Researcher: The target is a nucleotidyltransferase family protein from Oligoflexus, possibly just one domain of it: MAIKISFDAQQLQEFCEEQKVKRLALFGSVLRDDFSPNSDIDVLVEFEEGQTPSLLWWPDMLERLSKIFGGRKVDLVTLKSLNPRLKPIVLAEAVNQYVQKR

The starting binder is a nanobody: EVQLVESGGGLVQAGGFLRLSCELRGSISDHDAVAWFRQAPGKEREFVAGMNFWTIYAEFVKGRFTISRDNAKSTVYLQMSSLKPEDTAIYFCARLEGPFSLKFPDAYDYWGRGTQVTVSS

A model of the two together, with the target as the first chain:
Amino acid sequence: MAIKISFDAQQLQEFCEEQKVKRLALFGSVLRDDFSPNSDIDVLVEFEEGQTPSLLWWPDMLERLSKIFGGRKVDLVTLKSLNPRLKPIVLAEAVNQYVQKR
Amino acid sequence: EVQLVESGGGLVQAGGFLRLSCELRGSISDHDAVAWFRQAPGKEREFVAGMNFWTIYAEFVKGRFTISRDNAKSTVYLQMSSLKPEDTAIYFCARLEGPFSLKFPDAYDYWGRGTQVTVSS
């Protein structure tokens, strides 16, 4: 496995703890050799049950993730938004960067 | 209730340009994302460009299209240039409540009826 980007894992951990993230994984072009300086980051996220980010905070949340990933734009993706055909493909390729203990 | 009305499609020669418009009607929050999708005959609907906090483009766009918004007119645009026959499709405007999963059609709850773009060689 080789993600094509470097980032501060501690900052990602702090973000996930603050935002009640159960699991955060990377998928898409960031895992491939055609990943480029202009590519956005596809981030798969699962929040704790009943814990969704406040709409008032989502711009700050996305901006923090962007800073963590080197200033790149981020498309934050939930499992429910995935097409049933794509869901198993994305889940099989996704590489966890954070998994909540327990 | 939300309604999206596309316009600006038509027939154009390869290398040409078009500007598609999506008029946004109804209760639309500043937090909502708006995107363009397209569907060629026999193919699935595919993401073209979207905006929420940022603008995000499909890889095949390669700088040829630009999404923009005019809040005074409640309108989102897709400026298309360097058009190719492969761009021939019905173009749909869609609204997503909230900022997440911008590229995925299943996230969008309101859709326009579409506007045809035909690019001749």

How does it sit?

Modeller: The structures and binding effects here all come from computation, with nothing measured in a laboratory. Numbering runs sequentially along each chain, without an antibody scheme. The binder's CDR3 loop lies along the target strand running from Val74 to Thr78, while CDR2 touches the target's Lys73 and the helix carrying Trp58, Leu62 and Ser66. CDR1 reaches the target's Leu55 and Trp58.

Researcher: What does glutamate in place of Phe100 do?

Modeller: It comes out behind in the prediction. This CDR3 phenylalanine packs against the target's Met61 and Leu76, and the variant has no reliable pose. In this setting, a charged side chain apparently fails to make up for that nonpolar contact.

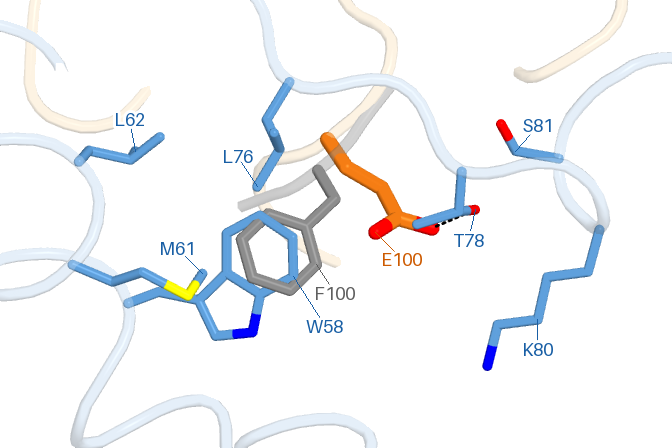
Glutamate (orange) replaces Phe100 (gray), with target residues in blue, including Trp58, Met61 and Leu76. Throughout, dashed lines are the polar contacts of just the one model drawn; a bond that most other predictions lack is treated as absent in the text.

Researcher: And isoleucine in place of His31, with valine in place of Ala107?

Modeller: The modelled interaction is essentially unchanged. In CDR1, His31 touches the target's Leu55 and hydrogen-bonds to Trp58, whereas isoleucine makes no lasting contact. Position 107 in CDR3 only grazes the target's Ser81 either way. Other contacts shift, perhaps compensating, and the starting design remains the current lead.

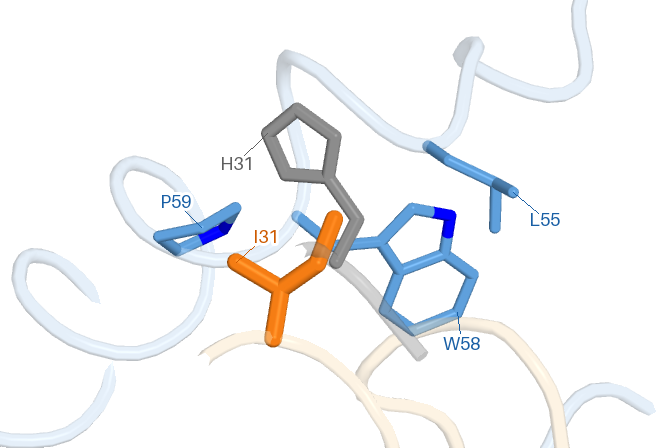
Isoleucine replaces His31 near the target's Leu55, Trp58 and Pro59.

Researcher: What about arginine in place of Ser101 and tyrosine in place of Phe104?

Modeller: That variant falls far behind in the prediction, with its placement uncertain. In CDR3, Ser101 pairs backbone to backbone with the target's Leu76 and hydrogen-bonds to Thr78 and Ser81. Phe104 nestles among the target's Phe27, Val77, Leu82 and Leu86. Arginine's bulk or tyrosine's hydroxyl could each be a poor fit.

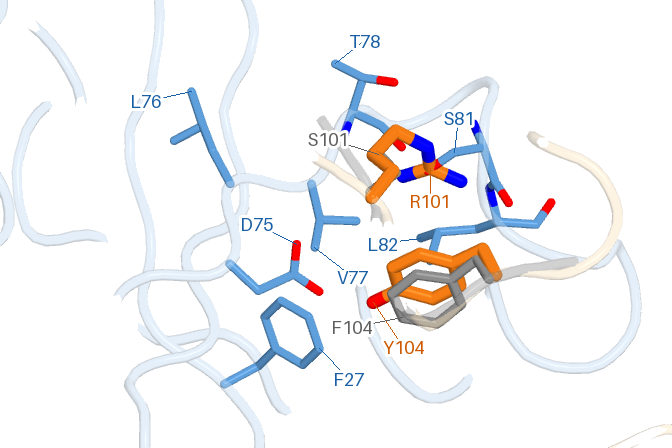
Arginine at 101 and tyrosine at 104 are overlaid on the earlier pose, by the target's Phe27, Leu76 and Val77.

Researcher: Valine in place of Leu102, with glutamate in place of Asp106?

Modeller: These CDR3 substitutions are predicted to impair binding severely. Leu102's backbone hydrogen-bonds to the target's Asp75, and Asp106 rests against the target's Asn83. No dependable pose emerges, and the old contacts do not explain why such conservative substitutions cost so much.

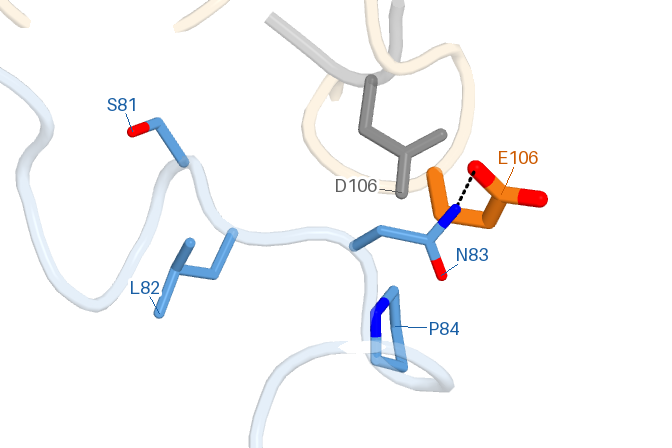
Glutamate replaces Asp106 near the target's Ser81, Leu82 and Asn83.

Researcher: Suppose arginine in place of Ser101 comes with lysine in place of Ala107.

Modeller: The modelled interaction gets much weaker, and the binder cannot be placed with confidence. Two long, positive side chains replace small ones near the target's Ser81. Both variants with Arg101 fare badly, suggesting crowding against the target strand, although neither isolates it.

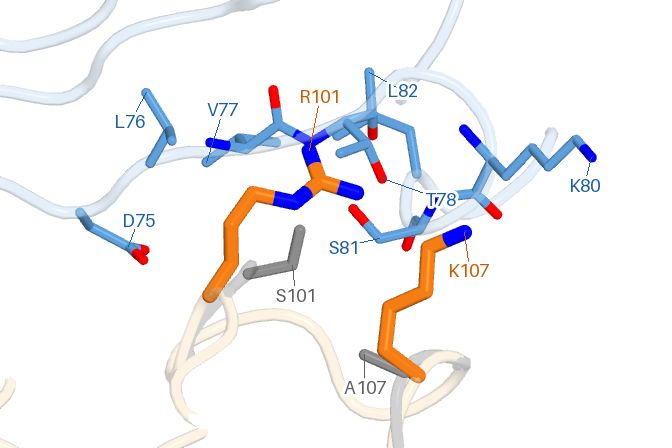
Arginine at 101 and lysine at 107 are overlaid on the earlier pose, by the target's Leu76, Thr78 and Ser81.

Researcher: How about valine in place of Pro99 and arginine in place of Lys103?

Modeller: The pair comes out behind in the prediction, without a trustworthy pose. In CDR3, Pro99 leans on the target's Trp58, and Lys103 forms salt bridges with the target's Asp40 and Asp42. Arginine keeps the charge, so its different shape or the loss of proline's rigidity may be responsible.

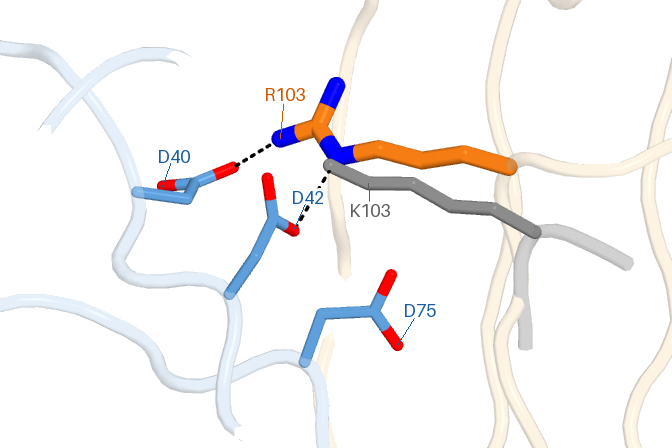
Arginine replaces Lys103 beside the target's Asp40, Asp42 and Asp75.

Researcher: Glutamine in place of Trp54?

Modeller: This is predicted to impair binding. The CDR2 tryptophan spans the target's Leu62, Ser66, Lys73 and Val74, between helix and strand. The variant's pose is uncertain, but a smaller, polar side chain probably cannot cover that surface.

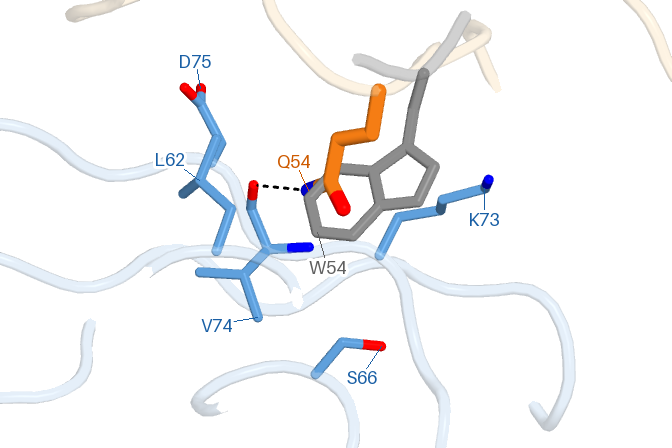
Glutamine replaces Trp54 among the target's Leu62, Ser66, Lys73 and Val74.

Researcher: What happens with methionine in place of His31 and tyrosine in place of Lys103?

Modeller: The prediction puts it far behind, with no settled pose. Tyrosine lacks the charge to form salt bridges with the target's Asp40 and Asp42. That seems the likelier cause, since an earlier variant loses His31 without a net cost, but methionine may contribute.

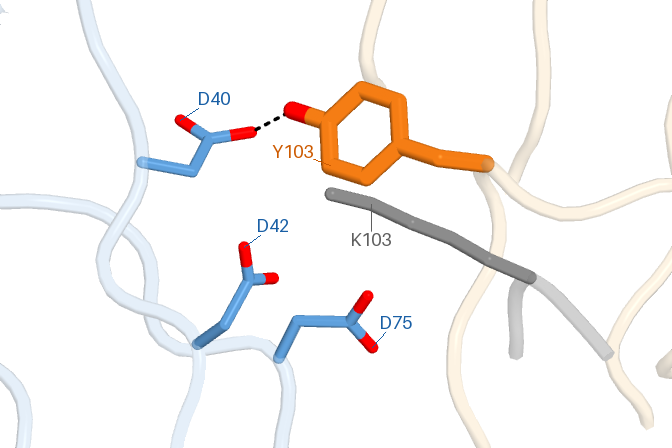
Tyrosine replaces Lys103 beside the target's Asp40, Asp42 and Asp75.

Researcher: Leucine in place of both Thr55 and Phe100?

Modeller: The modelled interaction gets weaker, and its geometry is unclear. In CDR2, Thr55 hydrogen-bonds to the target's Lys73 through backbone and side chain, and leucine has no hydroxyl to offer. Position 100 also loses its ring beside the target's Met61 and Leu76. Either could matter.

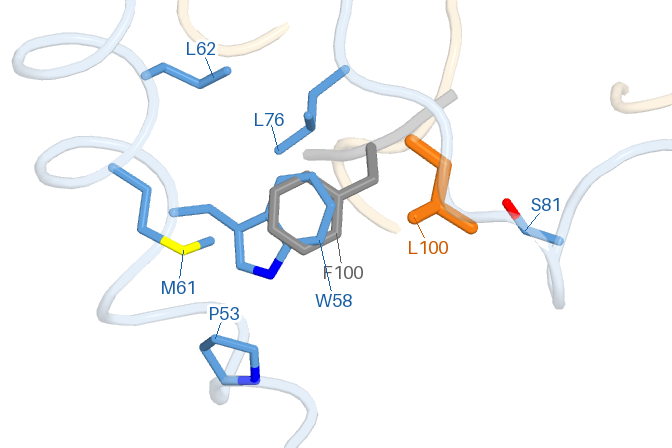
Leucine replaces Phe100 near the target's Trp58, Met61 and Leu76.

Researcher: And leucine in place of Ile56?

Modeller: This is predicted to improve binding. The CDR2 isoleucine touches only the target's Lys73, while leucine also reaches Asp40 and Asp75. The binder's Lys103 gains a backbone hydrogen bond to that same Asp75. Branching farther from the backbone seems to fit this surface better, and the variant becomes the current lead.

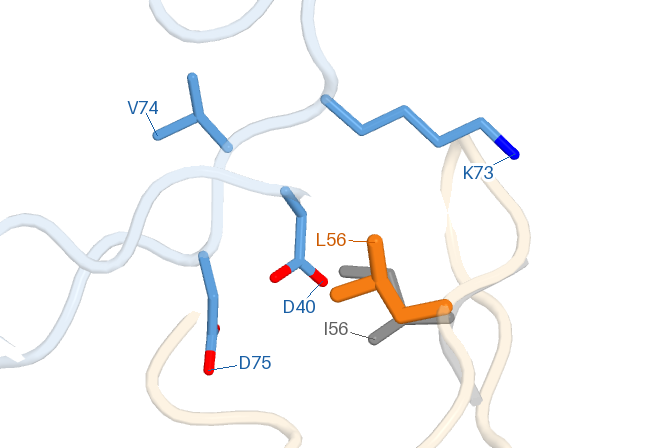
Leucine replaces Ile56 by the target's Asp40, Lys73 and Asp75.

Researcher: On that lead, what about glutamate in place of Phe100 with leucine in place of Ala107?

Modeller: It comes out ahead in the prediction, and both substitutions carry forward. Position 100 trades the target's Met61, Leu76 and Thr78 for Trp58, while Leu107 presses on the target's Ser81, which alanine only brushes. The binder's Ser101 now hydrogen-bonds to the target's Asp75 through its side chain instead of its backbone. Glutamate alone falls behind in the starting design, so Leu56, Leu107 or both may change what suits this position.

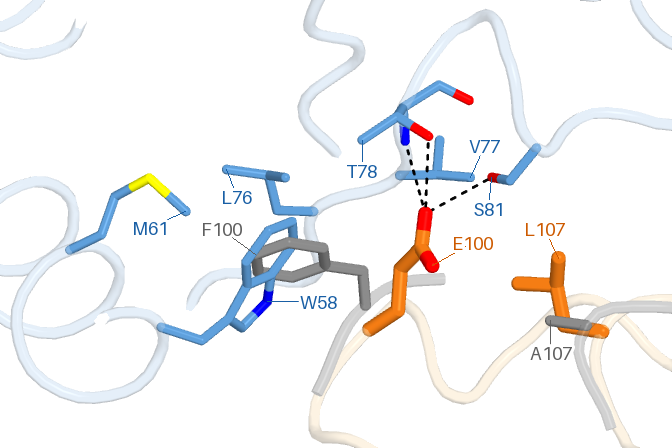
Glutamate replaces Phe100 and leucine replaces Ala107 near the target's Trp58, Leu76 and Ser81.

Researcher: Phenylalanine in place of Leu102, with tyrosine in place of Asp106?

Modeller: The modelled interaction weakens sharply, leaving no credible pose. In the current lead, Asp106 hydrogen-bonds to the target's Asn83, and Leu102's backbone to the target's Asp75. Two aromatic rings might distort this stretch of CDR3, but their effects cannot be separated.

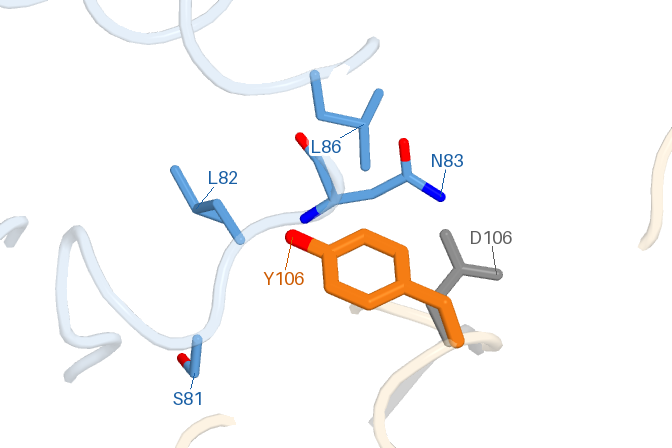
Tyrosine at 106 is overlaid on the earlier pose, by the target's Ser81, Asn83 and Leu86.

Researcher: Glycine in place of Ser101?

Modeller: That is predicted to impair binding. Glycine keeps the backbone pairing with the target's Leu76 and bonds to Asp75 through its backbone, but serine's side-chain hydrogen bond and its contact with Val77 are gone. A small hydroxyl side chain seems useful here, and glycine may also loosen the loop.

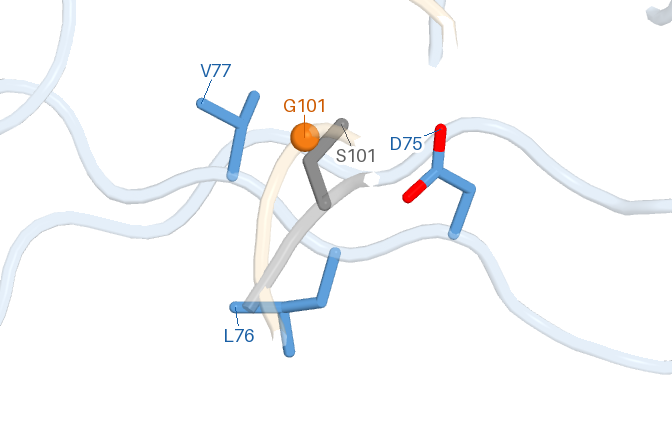
Glycine replaces Ser101 along the target's Asp75, Leu76 and Val77.

Researcher: What of leucine in place of Phe104 and glutamate in place of Asp106?

Modeller: They come out behind in the prediction. Leucine loses the target's Phe27 and only skims Val77, Leu82 and Leu86. Glutamate touches the target's Leu86 but gives up the hydrogen bond to Asn83. An underfilled hydrophobic pocket and the missing bond are both plausible costs.

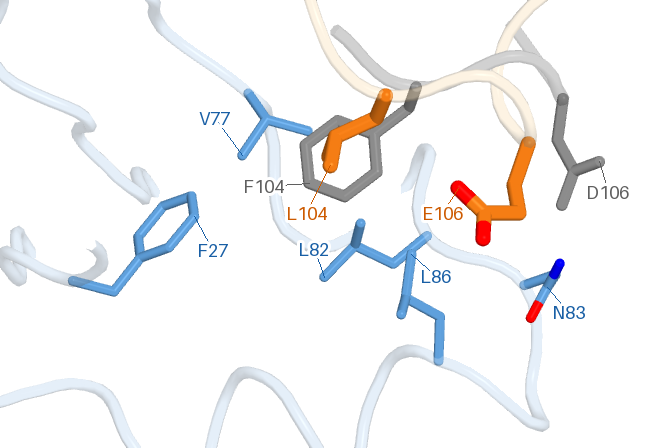
Leucine replaces Phe104 and glutamate replaces Asp106 near the target's Phe27, Leu82, Asn83 and Leu86.

Researcher: Leucine in place of Gly98?

Modeller: The modelled interaction gets weaker. Leucine packs against the target's Leu55, which glycine scarcely reaches, so the contacts do not explain the result. CDR3 may need a backbone shape that glycine adopts more easily.

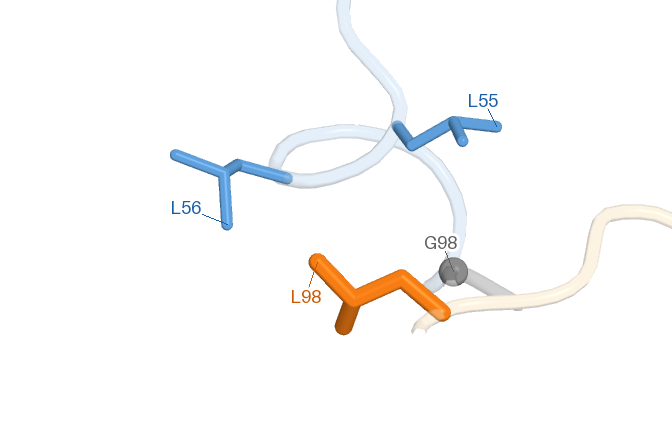
Leucine replaces Gly98 near the target's Leu55 and Leu56.

Researcher: How do proline in place of Glu100 and arginine in place of Phe104 fare?

Modeller: They land far behind in the prediction, with the pose in doubt. Glu100 lies against the target's Trp58, and proline would constrain the backbone just before the strand pairing. Arginine would bring a charge into the hydrophobic pocket that Phe104 fills. Either could be disruptive.

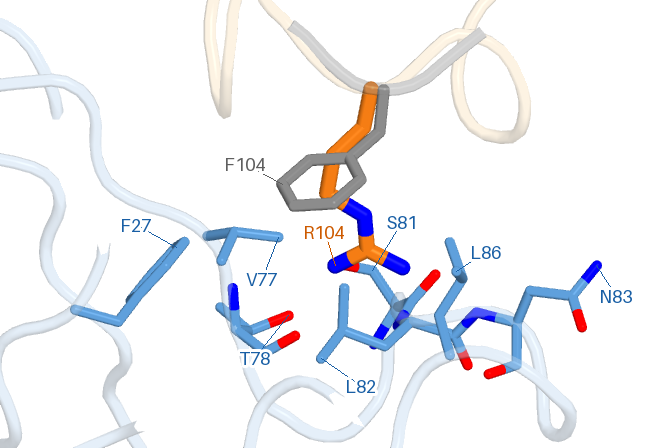
Arginine at 104 is overlaid on the earlier pose, among the target's Phe27, Val77, Leu82 and Leu86.

Researcher: Leucine in place of Glu59, with arginine in place of Lys103?

Modeller: This variant is predicted to impair binding greatly, and it has no convincing pose. Glu59 in CDR2 hydrogen-bonds to the target's Ser39, which leucine's side chain cannot do. Arginine may also fit the target's Asp40 and Asp42 less well than lysine, though it never appears alone.

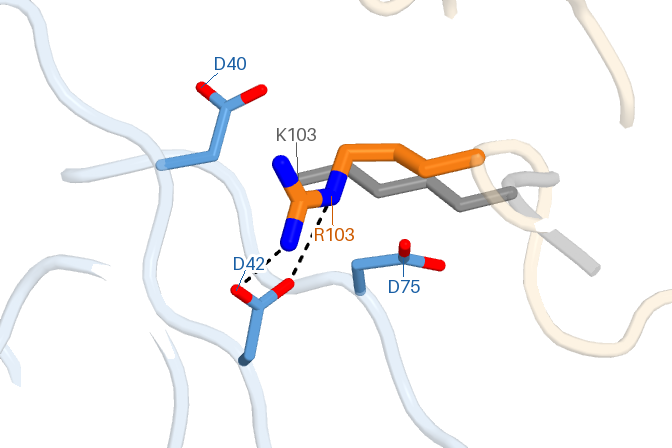
Arginine replaces Lys103 beside the target's Asp40, Asp42 and Asp75.

Researcher: And serine in place of Asp30, with glutamine in place of Leu96?

Modeller: The modelled interaction gets stronger, so both are kept. Neither position, in CDR1 and CDR3 respectively, has a steady target contact before or after. The binder's Glu100 gains contact with the target's Thr78, while Leu107 loses Ser81. The benefit may be indirect, through loop shape or charge, and the contacts do not settle it.

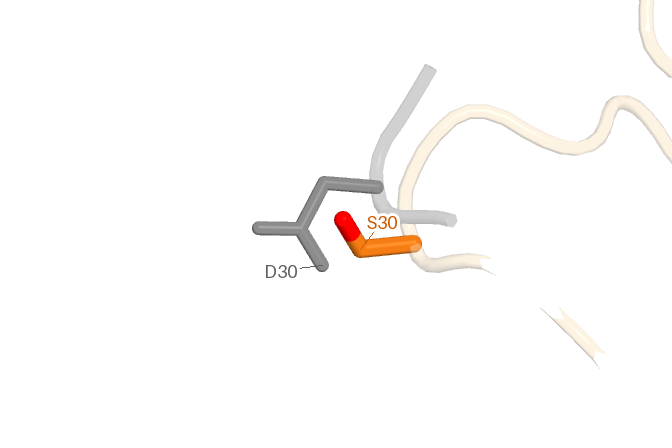
Serine replaces Asp30, with no target residue close enough to be drawn.

Researcher: Which design is best overall?

Modeller: That last variant, which comes out far ahead of the start in the prediction, with a confidently modelled interface. It carries Ser30, Leu56, Gln96, Glu100 and Leu107: EVQLVESGGGLVQAGGFLRLSCELRGSISSHDAVAWFRQAPGKEREFVAGMNFWTLYAEFVKGRFTISRDNAKSTVYLQMSSLKPEDTAIYFCARQEGPESLKFPDLYDYWGRGTQVTVSS

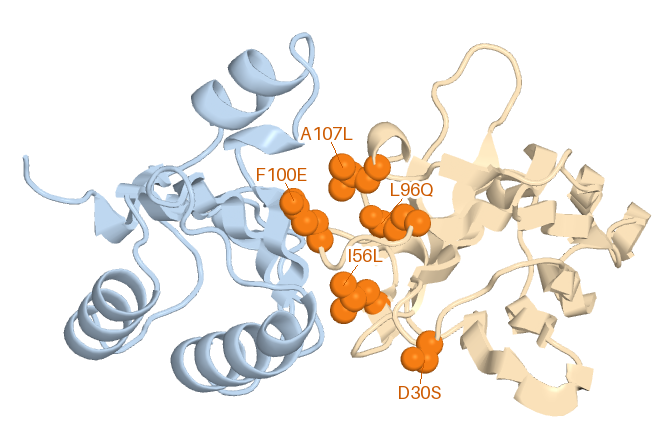
The final complex shows the target in pale blue, the binder in pale orange and the substituted side chains as orange spheres.

Researcher: So what does this target want from a binder?

Modeller: The predictions favor a CDR3 that pairs with the target strand at Leu76, with a small serine at 101. Lysine at 103 meets the target's Asp40 and Asp42, phenylalanine at 104 fills the pocket around the target's Phe27 and Leu82, and aspartate at 106 bonds to the target's Asn83. Glutamate at 100, favored only alongside other substitutions, ends up hydrogen-bonding to the target's Thr78 and Ser81.

In CDR2, they favor broad tryptophan packing at 54, leucine at 56, and keeping the polar Thr55 and Glu59, which bond to the target's Lys73 and Ser39 respectively.

Judged singly, glutamine at 54, leucine at 98 and glycine at 101 are best avoided. The predictions also disfavor arginine at 101 and replacing Leu102, Lys103, Phe104 or Asp106, even conservatively, although that evidence comes from paired substitutions.